Designing a minibinder against a fungal peptidylprolyl isomerase

The target is a peptidylprolyl isomerase from Ascomycota: MGVTKQLISPGNGTDKPKQGDTITMEYTGTLYDANAPDNKGKQFDSSVGRGDFQTKIGVGQVIRGWDEGVLSADGGMTLGEKCRLTITGDYAYGSRGFPGLIPPNATLVFDVQLKGINSKMM

The starting design is a 63-residue minibinder: MISKEELEKFKKEVEEVAKKFFDEKQFDDVMEIVYKKAKNEEDMPELFKAYLQKYGKFHFPAQ

Co-folded model of the target and the binder:
Amino acid sequence: MGVTKQLISPGNGTDKPKQGDTITMEYTGTLYDANAPDNKGKQFDSSVGRGDFQTKIGVGQVIRGWDEGVLSADGGMTLGEKCRLTITGDYAYGSRGFPGLIPPNATLVFDVQLKGINSKMM
Amino acid sequence: MISKEELEKFKKEVEEVAKKFFDEKQFDDVMEIVYKKAKNEEDMPELFKAYLQKYGKFHFPAQ
């Protein structure tokens, strides 16, 4: 599996995004570190303090681990849900990485909260 | 202070990502800023990230 999901806090259990929806997400991304608490190593980005991230989901505008993690993993996220997505390199930035910030083939950990689906907000 | 050689190596490493967010003039301007401000090689990715986010509202889950 290229993405696995760990539930942190449940959402409303009913409102799930569909492919092509615009989601509003809060996230913090870290490099995977097997020796770190929650496997959260060095942080490479966070939306906290910058405003929430809006993207279409399921259409390849984000890394595959997000598309599948949001829409499919454990039945998909619901509005308000917080979870931790652990995403292998091939479902993230692959052999390219991002120079100096994300090494080639890095596994990533994203703590995320689904704050909105289209105009519906938590 | 970074060298011009260090800047050119970094510039080549990021240019494919940069083309998604900057035209040629913007990229050149950002690389000049990186050259002027970076204190060491580790500063270059962080400065580049900051300007990607400032100009293009970049988020790492994006691709």

The site on the target is a hydrophobic pocket lined by Tyr27, Phe53, Val62, Ile63, Trp66, Tyr93 and Phe110, flanked by charged Asp45 and Arg50 and by a loop running from Arg96 to Ile102. The binder rests its first and third helices against that loop and lays its tail, Phe58 to Gln63, across the pocket.

All structures and outcomes here come from computational prediction, with nothing measured in an assay. Each variant is built from and compared with the reference, the best design so far. Changes always refer to the binder, and target residues are identified as such.

The first variant is p.Phe58Trp/p.Pro61Ile. Phe58 hydrogen-bonds through its backbone to target Arg50, while Pro61 sits among target Tyr27, Phe53, Val62, Trp66 and Phe110. Predicted binding is weaker, and the binder has no reliable placement from which to read new contacts. A compact proline ring may fit this pocket better than branched isoleucine.

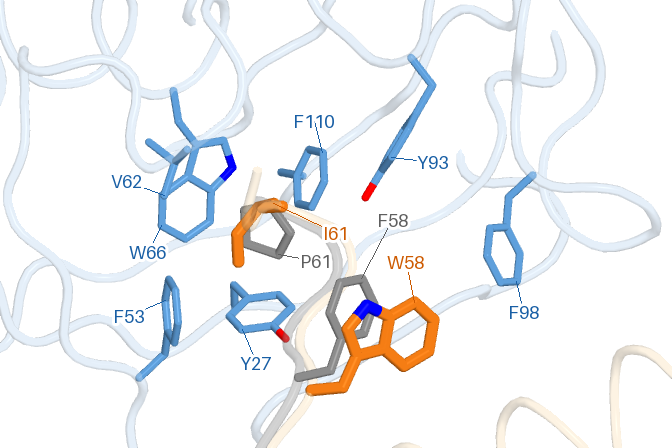
The changes p.Phe58Trp/p.Pro61Ile, with old side chains gray, new ones orange, and target residues including Tyr27, Trp66 and Phe98 blue. These views use one predicted model apiece and draw its polar contacts as dashes; the text counts only contacts that most of the models share.

In p.Phe48Ile/p.Phe60Trp, Phe48 starts against target Phe98, and Phe60 nestles among target Phe44, Asp45, Tyr93, Phe98, Leu101 and Ile102. Computed binding goes down. The new arrangement is uncertain, but tryptophan could crowd this recess, and isoleucine could lose aromatic packing.

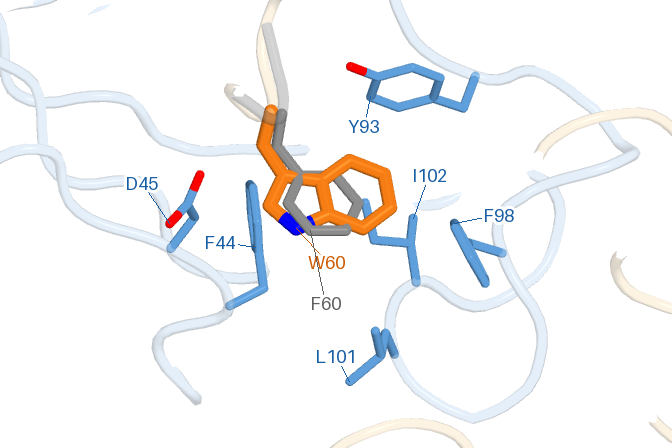
The change p.Phe60Trp beside target Phe44, Tyr93 and Phe98.

The variant p.Phe58Asp/p.Pro61Ile alters the residue bonded to target Arg50 and the proline in the pocket. It is predicted to be harmful and leaves the placement unresolved. Isoleucine at 61 has now fared poorly with two very different residues at 58, which casts suspicion on losing the proline.

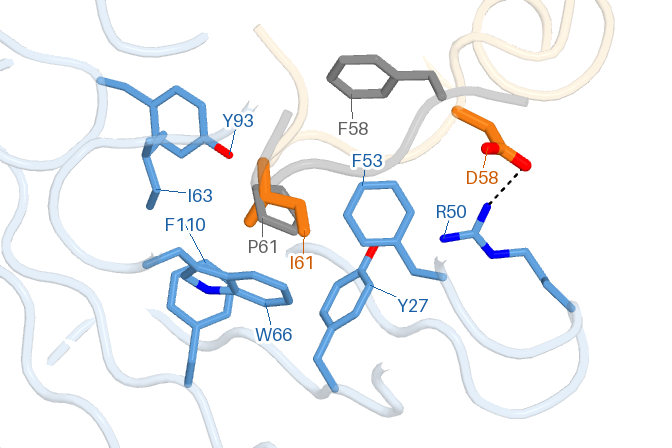
The changes p.Phe58Asp/p.Pro61Ile with target Arg50, Phe53 and Trp66.

Next comes p.Pro45Lys/p.His59Phe/p.Phe60Tyr. Pro45 lies against target Pro99, Gly100 and Leu101, His59 hydrogen-bonds to target Tyr27 and Arg50, and Phe60 fills its recess. Predicted binding is far weaker, with no dependable geometry. A charge at 45 or a hydroxyl at 60 may suit these largely nonpolar surfaces poorly.

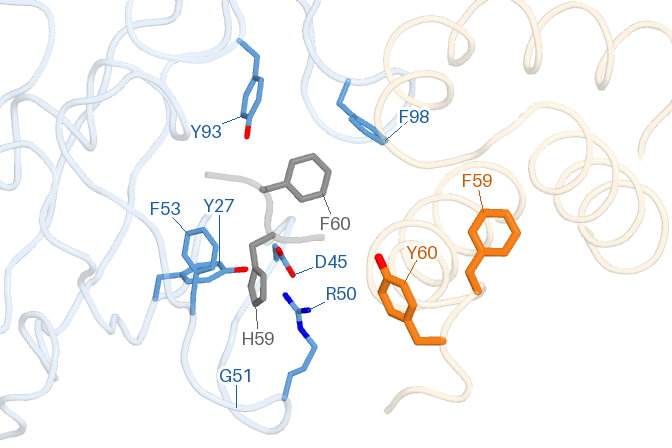
The changes p.His59Phe/p.Phe60Tyr, laid onto the reference pose, near target Tyr27, Arg50 and Tyr93.

With p.Phe60Leu/p.Gln63Gly, two tail residues shrink. Phe60 touches target Phe44 and Phe98, while Gln63 lies along target Val62 and Ile63 and hydrogen-bonds to the target backbone. The pair is predicted to be damaging. No clear pose emerges; leucine may underfill the recess, and glycine may loosen the tail.

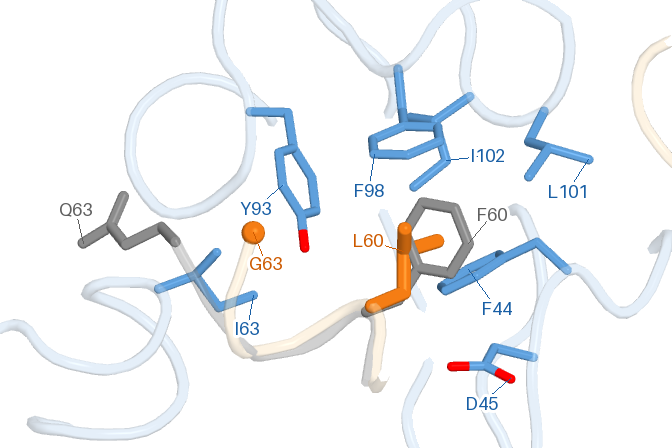
The changes p.Phe60Leu/p.Gln63Gly with target Phe44, Ile63 and Phe98.

In p.Val17Ala/p.Phe60Asp, both original residues touch target Phe98. Computed binding goes down sharply, and the complex is poorly defined. A likely contributor is the cost of burying a carboxylate among hydrophobic residues and beside negatively charged target Asp45.

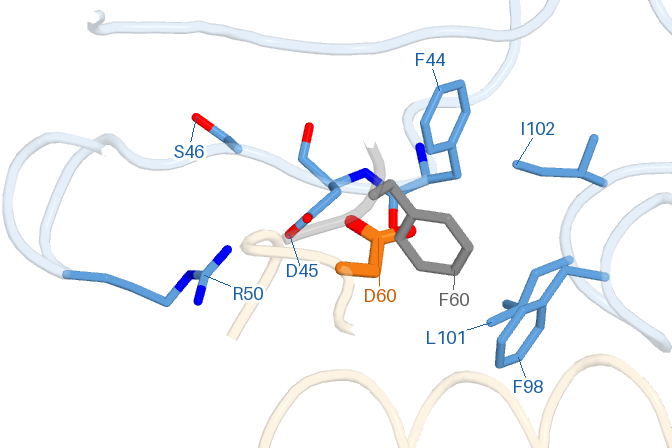
The change p.Phe60Asp, laid onto the reference pose, near target Phe44, Asp45 and Phe98.

The variant p.Glu46Lys/p.Gln53Glu/p.His59Phe alters the rim, where Glu46 touches target Leu101, Gln53 hydrogen-bonds to target Asp45, and His59 meets target Tyr27, Arg50 and Phe53. Predicted binding is weaker. The new contacts cannot be trusted, though Glu53 might repel target Asp45.

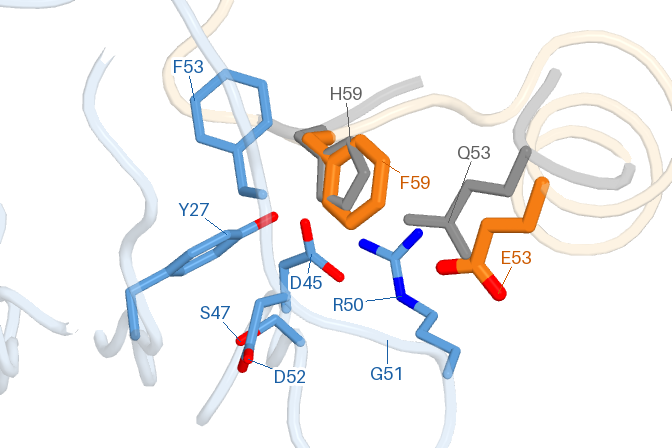
The changes p.Gln53Glu/p.His59Phe beside target Tyr27, Asp45 and Arg50.

In p.Val14Ala/p.Tyr51Leu, Val14 starts against target Pro99, while Tyr51 has no consistent target contact. Computed binding goes up, and this variant becomes the reference. Ala14 only grazes target Pro99 and Leu51 stays off the interface, so contacts do not explain the gain. Perhaps the helices settle together differently.

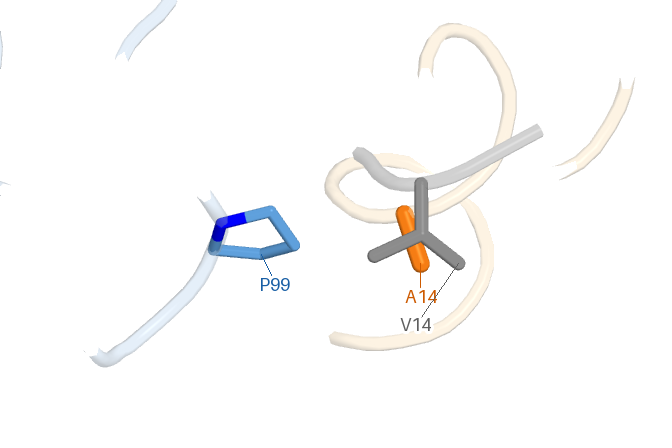
The change p.Val14Ala next to target Pro99.

The pair p.Phe10Val/p.Phe58Asp replaces two rings that, in this reference, rest on target Pro99 and Phe98 respectively. It is predicted to be very harmful, and the binder's position becomes uncertain. Both rings plausibly help cover the target's hydrophobic loop, which smaller or charged residues would do less well.

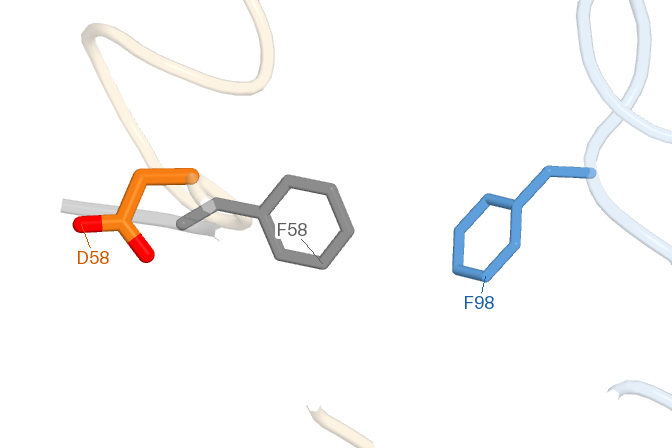
The change p.Phe58Asp next to target Phe98.

For p.Phe48Ile/p.Pro61Gly, the starting contacts are Phe48 with target Phe98 and Pro99, and Pro61 with the pocket and the backbone of target Ile63. Predicted binding is much weaker, without a credible pose. Glycine would probably leave the pocket empty and free a backbone that proline holds rigid.

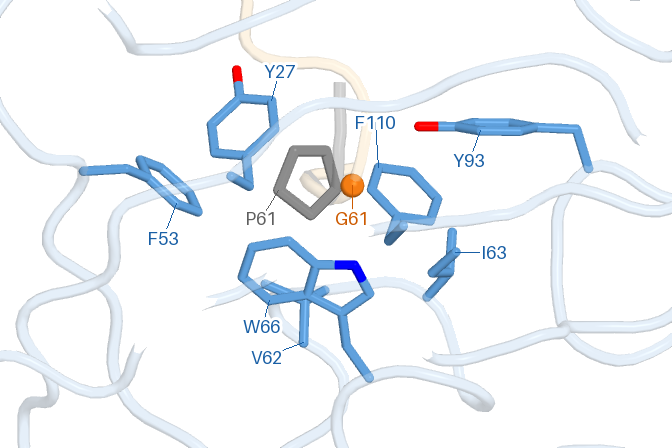
The change p.Pro61Gly among target Tyr27, Phe53 and Trp66.

In p.Glu13Asp/p.Gln53Leu, Glu13 only brushes target Pro99, while Gln53 hydrogen-bonds to target Asp45 and touches target Arg50. Computed binding goes down steeply. With no reliable structure, the loss cannot be assigned to the shorter acid, the leucine or their combination.

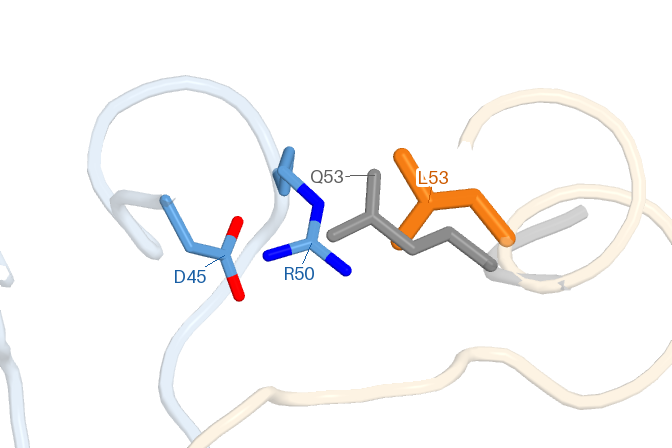
The change p.Gln53Leu near target Asp45 and Arg50.

The variant p.Lys49Arg/p.His59Phe replaces a lysine that bonds to the backbone of target Phe44 and touches target Leu101, and a histidine against target Tyr27 and Phe53. It is predicted to be severely damaging, and the placement is unclear. Arginine keeps the charge, but its broad tip may fit poorly. Phenylalanine at 59 is also suspect, having appeared only in losing variants.

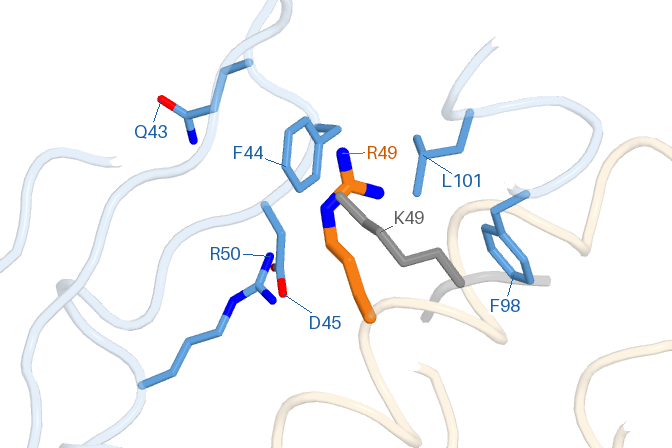
The change p.Lys49Arg with target Phe44, Asp45 and Leu101.

In p.Glu16Met/p.Phe22Leu, neither original residue keeps contact with the target. Predicted binding is stronger, and both changes are carried forward. The new side chains make no lasting contact either, although Glu13 now settles against target Pro99. The benefit may be indirect, through a shift in the first helix or less negative charge there.

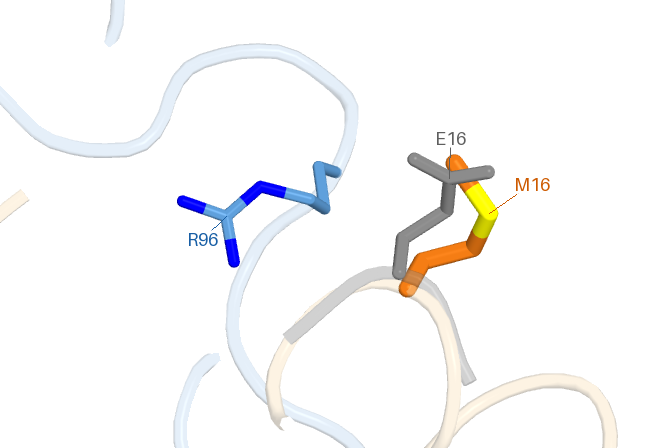
The change p.Glu16Met with target Arg96.

The variant p.Lys11Arg/p.Glu41Lys/p.Gln53Leu changes two residues outside the interface and the glutamine bonded to target Asp45. It is predicted to be advantageous and becomes the reference. Leu53 rests against target Arg50, and Met16, Phe48 and Lys49 gain contacts with target Arg96, Pro99 and Asp45 respectively. Meanwhile Glu46 leaves target Leu101, and His59 loses its hydrogen bond and packing with target Tyr27.

The hydrogen bonds from positions 53 and 59 thus appear dispensable. Leu53 also featured in a steep loss earlier, which now points toward p.Glu13Asp, although the surrounding sequence differs too.

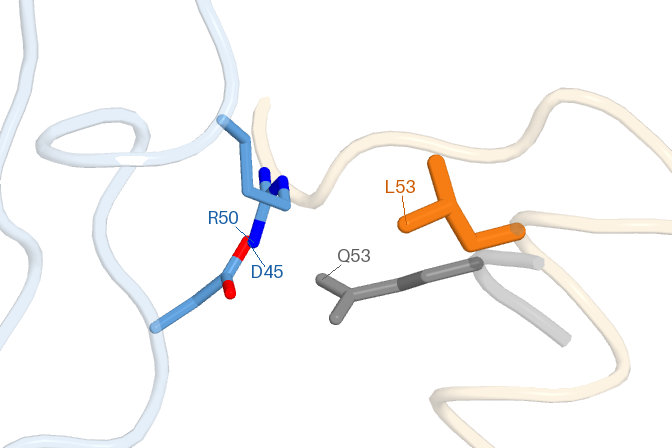
The change p.Gln53Leu beside target Asp45 and Arg50.

With p.Pro45Phe/p.Gln63Phe, aromatic rings replace the proline against target Pro99 to Leu101 and the glutamine bonded to the backbone of target Gly60, Gln61 and Val62. Predicted binding is far weaker, and no pose is convincing. Phenylalanine may be too bulky at 45, and it cannot reproduce glutamine's side-chain hydrogen bonds.

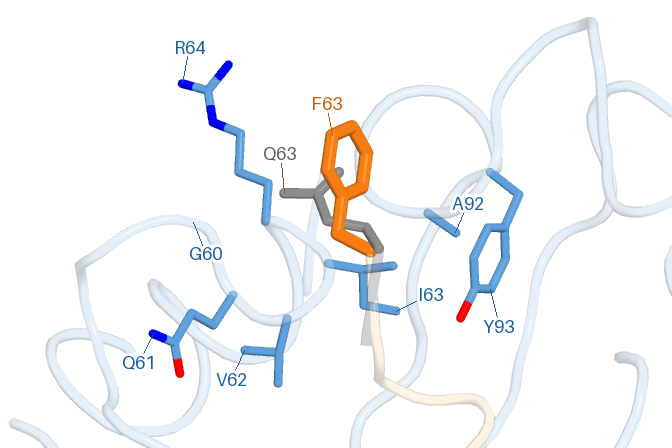
The change p.Gln63Phe along target Gly60, Gln61, Val62 and Ile63.

In p.Val17Met/p.Ala62Leu, Val17 touches target Arg96 and Phe98, and the Ala62 backbone bonds to target Tyr93. Computed binding goes down greatly. Yet both new residues keep those contacts, and Leu62 adds target Phe53 and Gln61. Elsewhere Met16 leaves target Arg96, and Lys49 no longer lies near the like charge of target Arg50. These contacts do not explain so large a loss; the extra bulk may strain the fit.

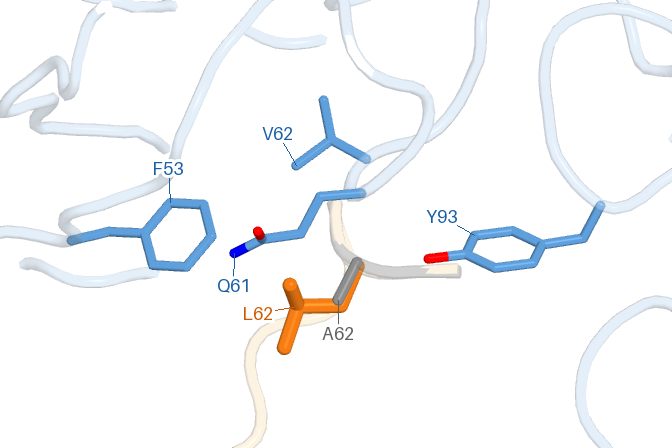
The change p.Ala62Leu near target Phe53, Gln61 and Tyr93.

The pair p.Glu15Lys/p.Phe21Tyr alters first-helix residues with no regular target partner. It is predicted to be helpful, and the variant takes over as the reference. Neither new residue engages the target, and Leu53 loses its contact with target Arg50, so the interface offers no evident explanation.

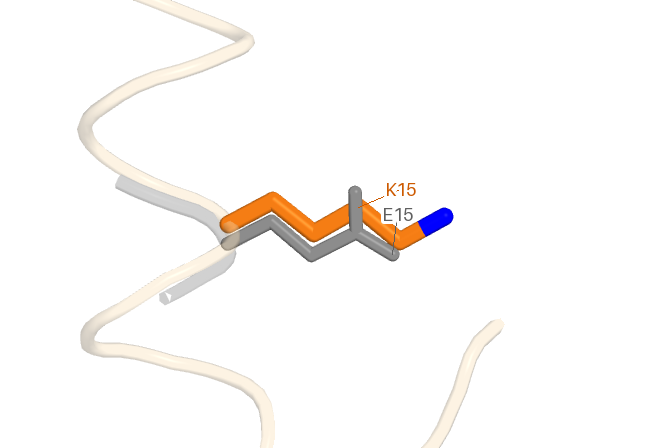
The change p.Glu15Lys, with no target residue close enough to draw.

In p.Ala14Met/p.Pro61Met, Ala14 skims target Pro99, while Pro61 fills the pocket and bonds through its backbone to target Ile63 and Tyr93. The changes are predicted to be highly damaging, leaving the arrangement in doubt. Flexible methionine probably cannot mimic the proline ring, and added bulk at 14 may contribute.

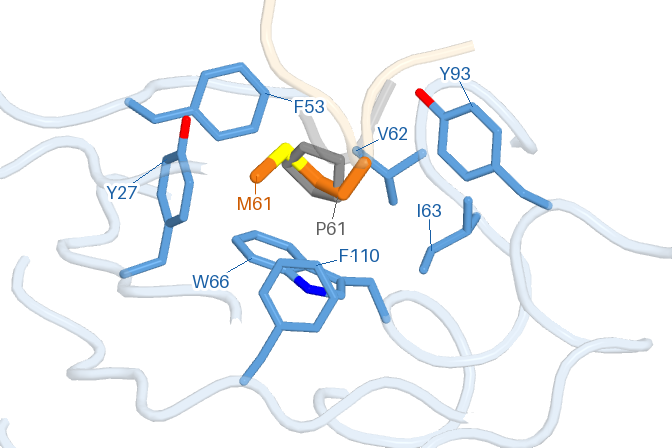
The change p.Pro61Met among target Tyr27, Trp66 and Phe110.

The variant p.Lys49Asn/p.Phe60Thr replaces a lysine that now forms a salt bridge with target Asp45, and the ring lying against target Phe44, Tyr93 and Phe98. Predicted binding is much weaker. The geometry is unreliable, but losing both charge pairing and aromatic packing is a plausible cause.

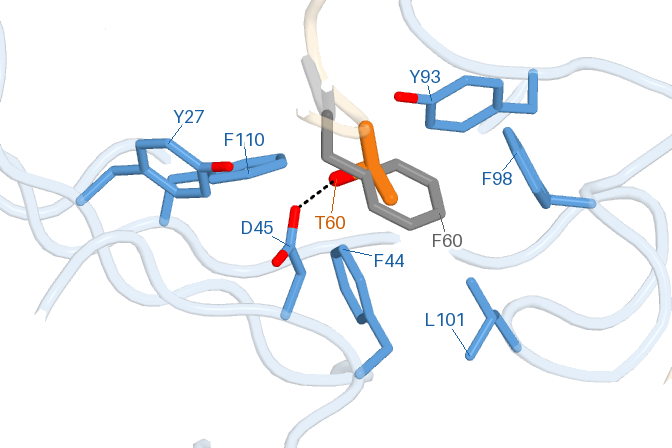
The change p.Phe60Thr with target Phe44, Asp45, Tyr93 and Phe98.

The best design overall carries p.Lys11Arg/p.Val14Ala/p.Glu15Lys/p.Glu16Met/p.Phe21Tyr/p.Phe22Leu/p.Glu41Lys/p.Tyr51Leu/p.Gln53Leu. Its predicted binding is far stronger than that of the starting design, and its interface is modelled with confidence.

Its sequence is: MISKEELEKFRKEAKMVAKKYLDEKQFDDVMEIVYKKAKNKEDMPELFKALLLKYGKFHFPAQ

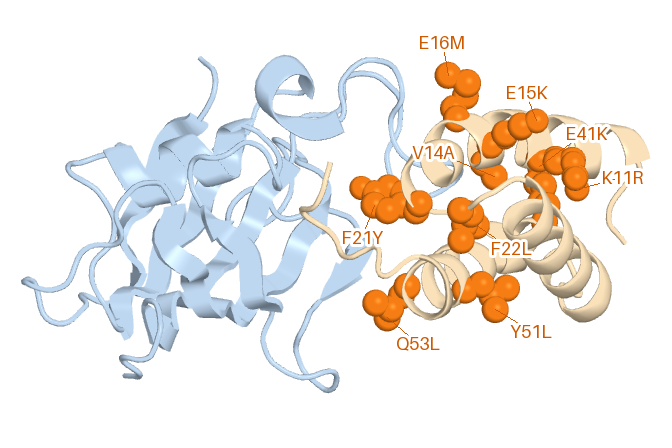
The whole final complex, with the target pale blue, the binder pale orange, and side chains that differ from the start as orange spheres.

Because the changes came in groups, the preferences of single positions remain inferences. Above all, the predictions favor an intact tail, with proline at 61 in the aromatic pocket and phenylalanine at 60 in the adjoining recess. Around these they favor histidine at 59 against target Phe53, a small alanine at 62, and glutamine at 63 to bond with the target backbone. Lysine at 49 supplies a positive partner for target Asp45.

Against target Phe98 and Pro99, the predictions favor a hydrophobic cover of Phe10, Val17, Pro45, Phe48, Leu52 and Phe58, with Glu13 at its edge. They argue against adding charge to that cover, trimming its aromatic rings, enlarging its small residues, or replacing Phe60 or Pro61. The room for predicted improvement lies at peripheral positions such as 14 and 53, and in the scaffold behind the binding face.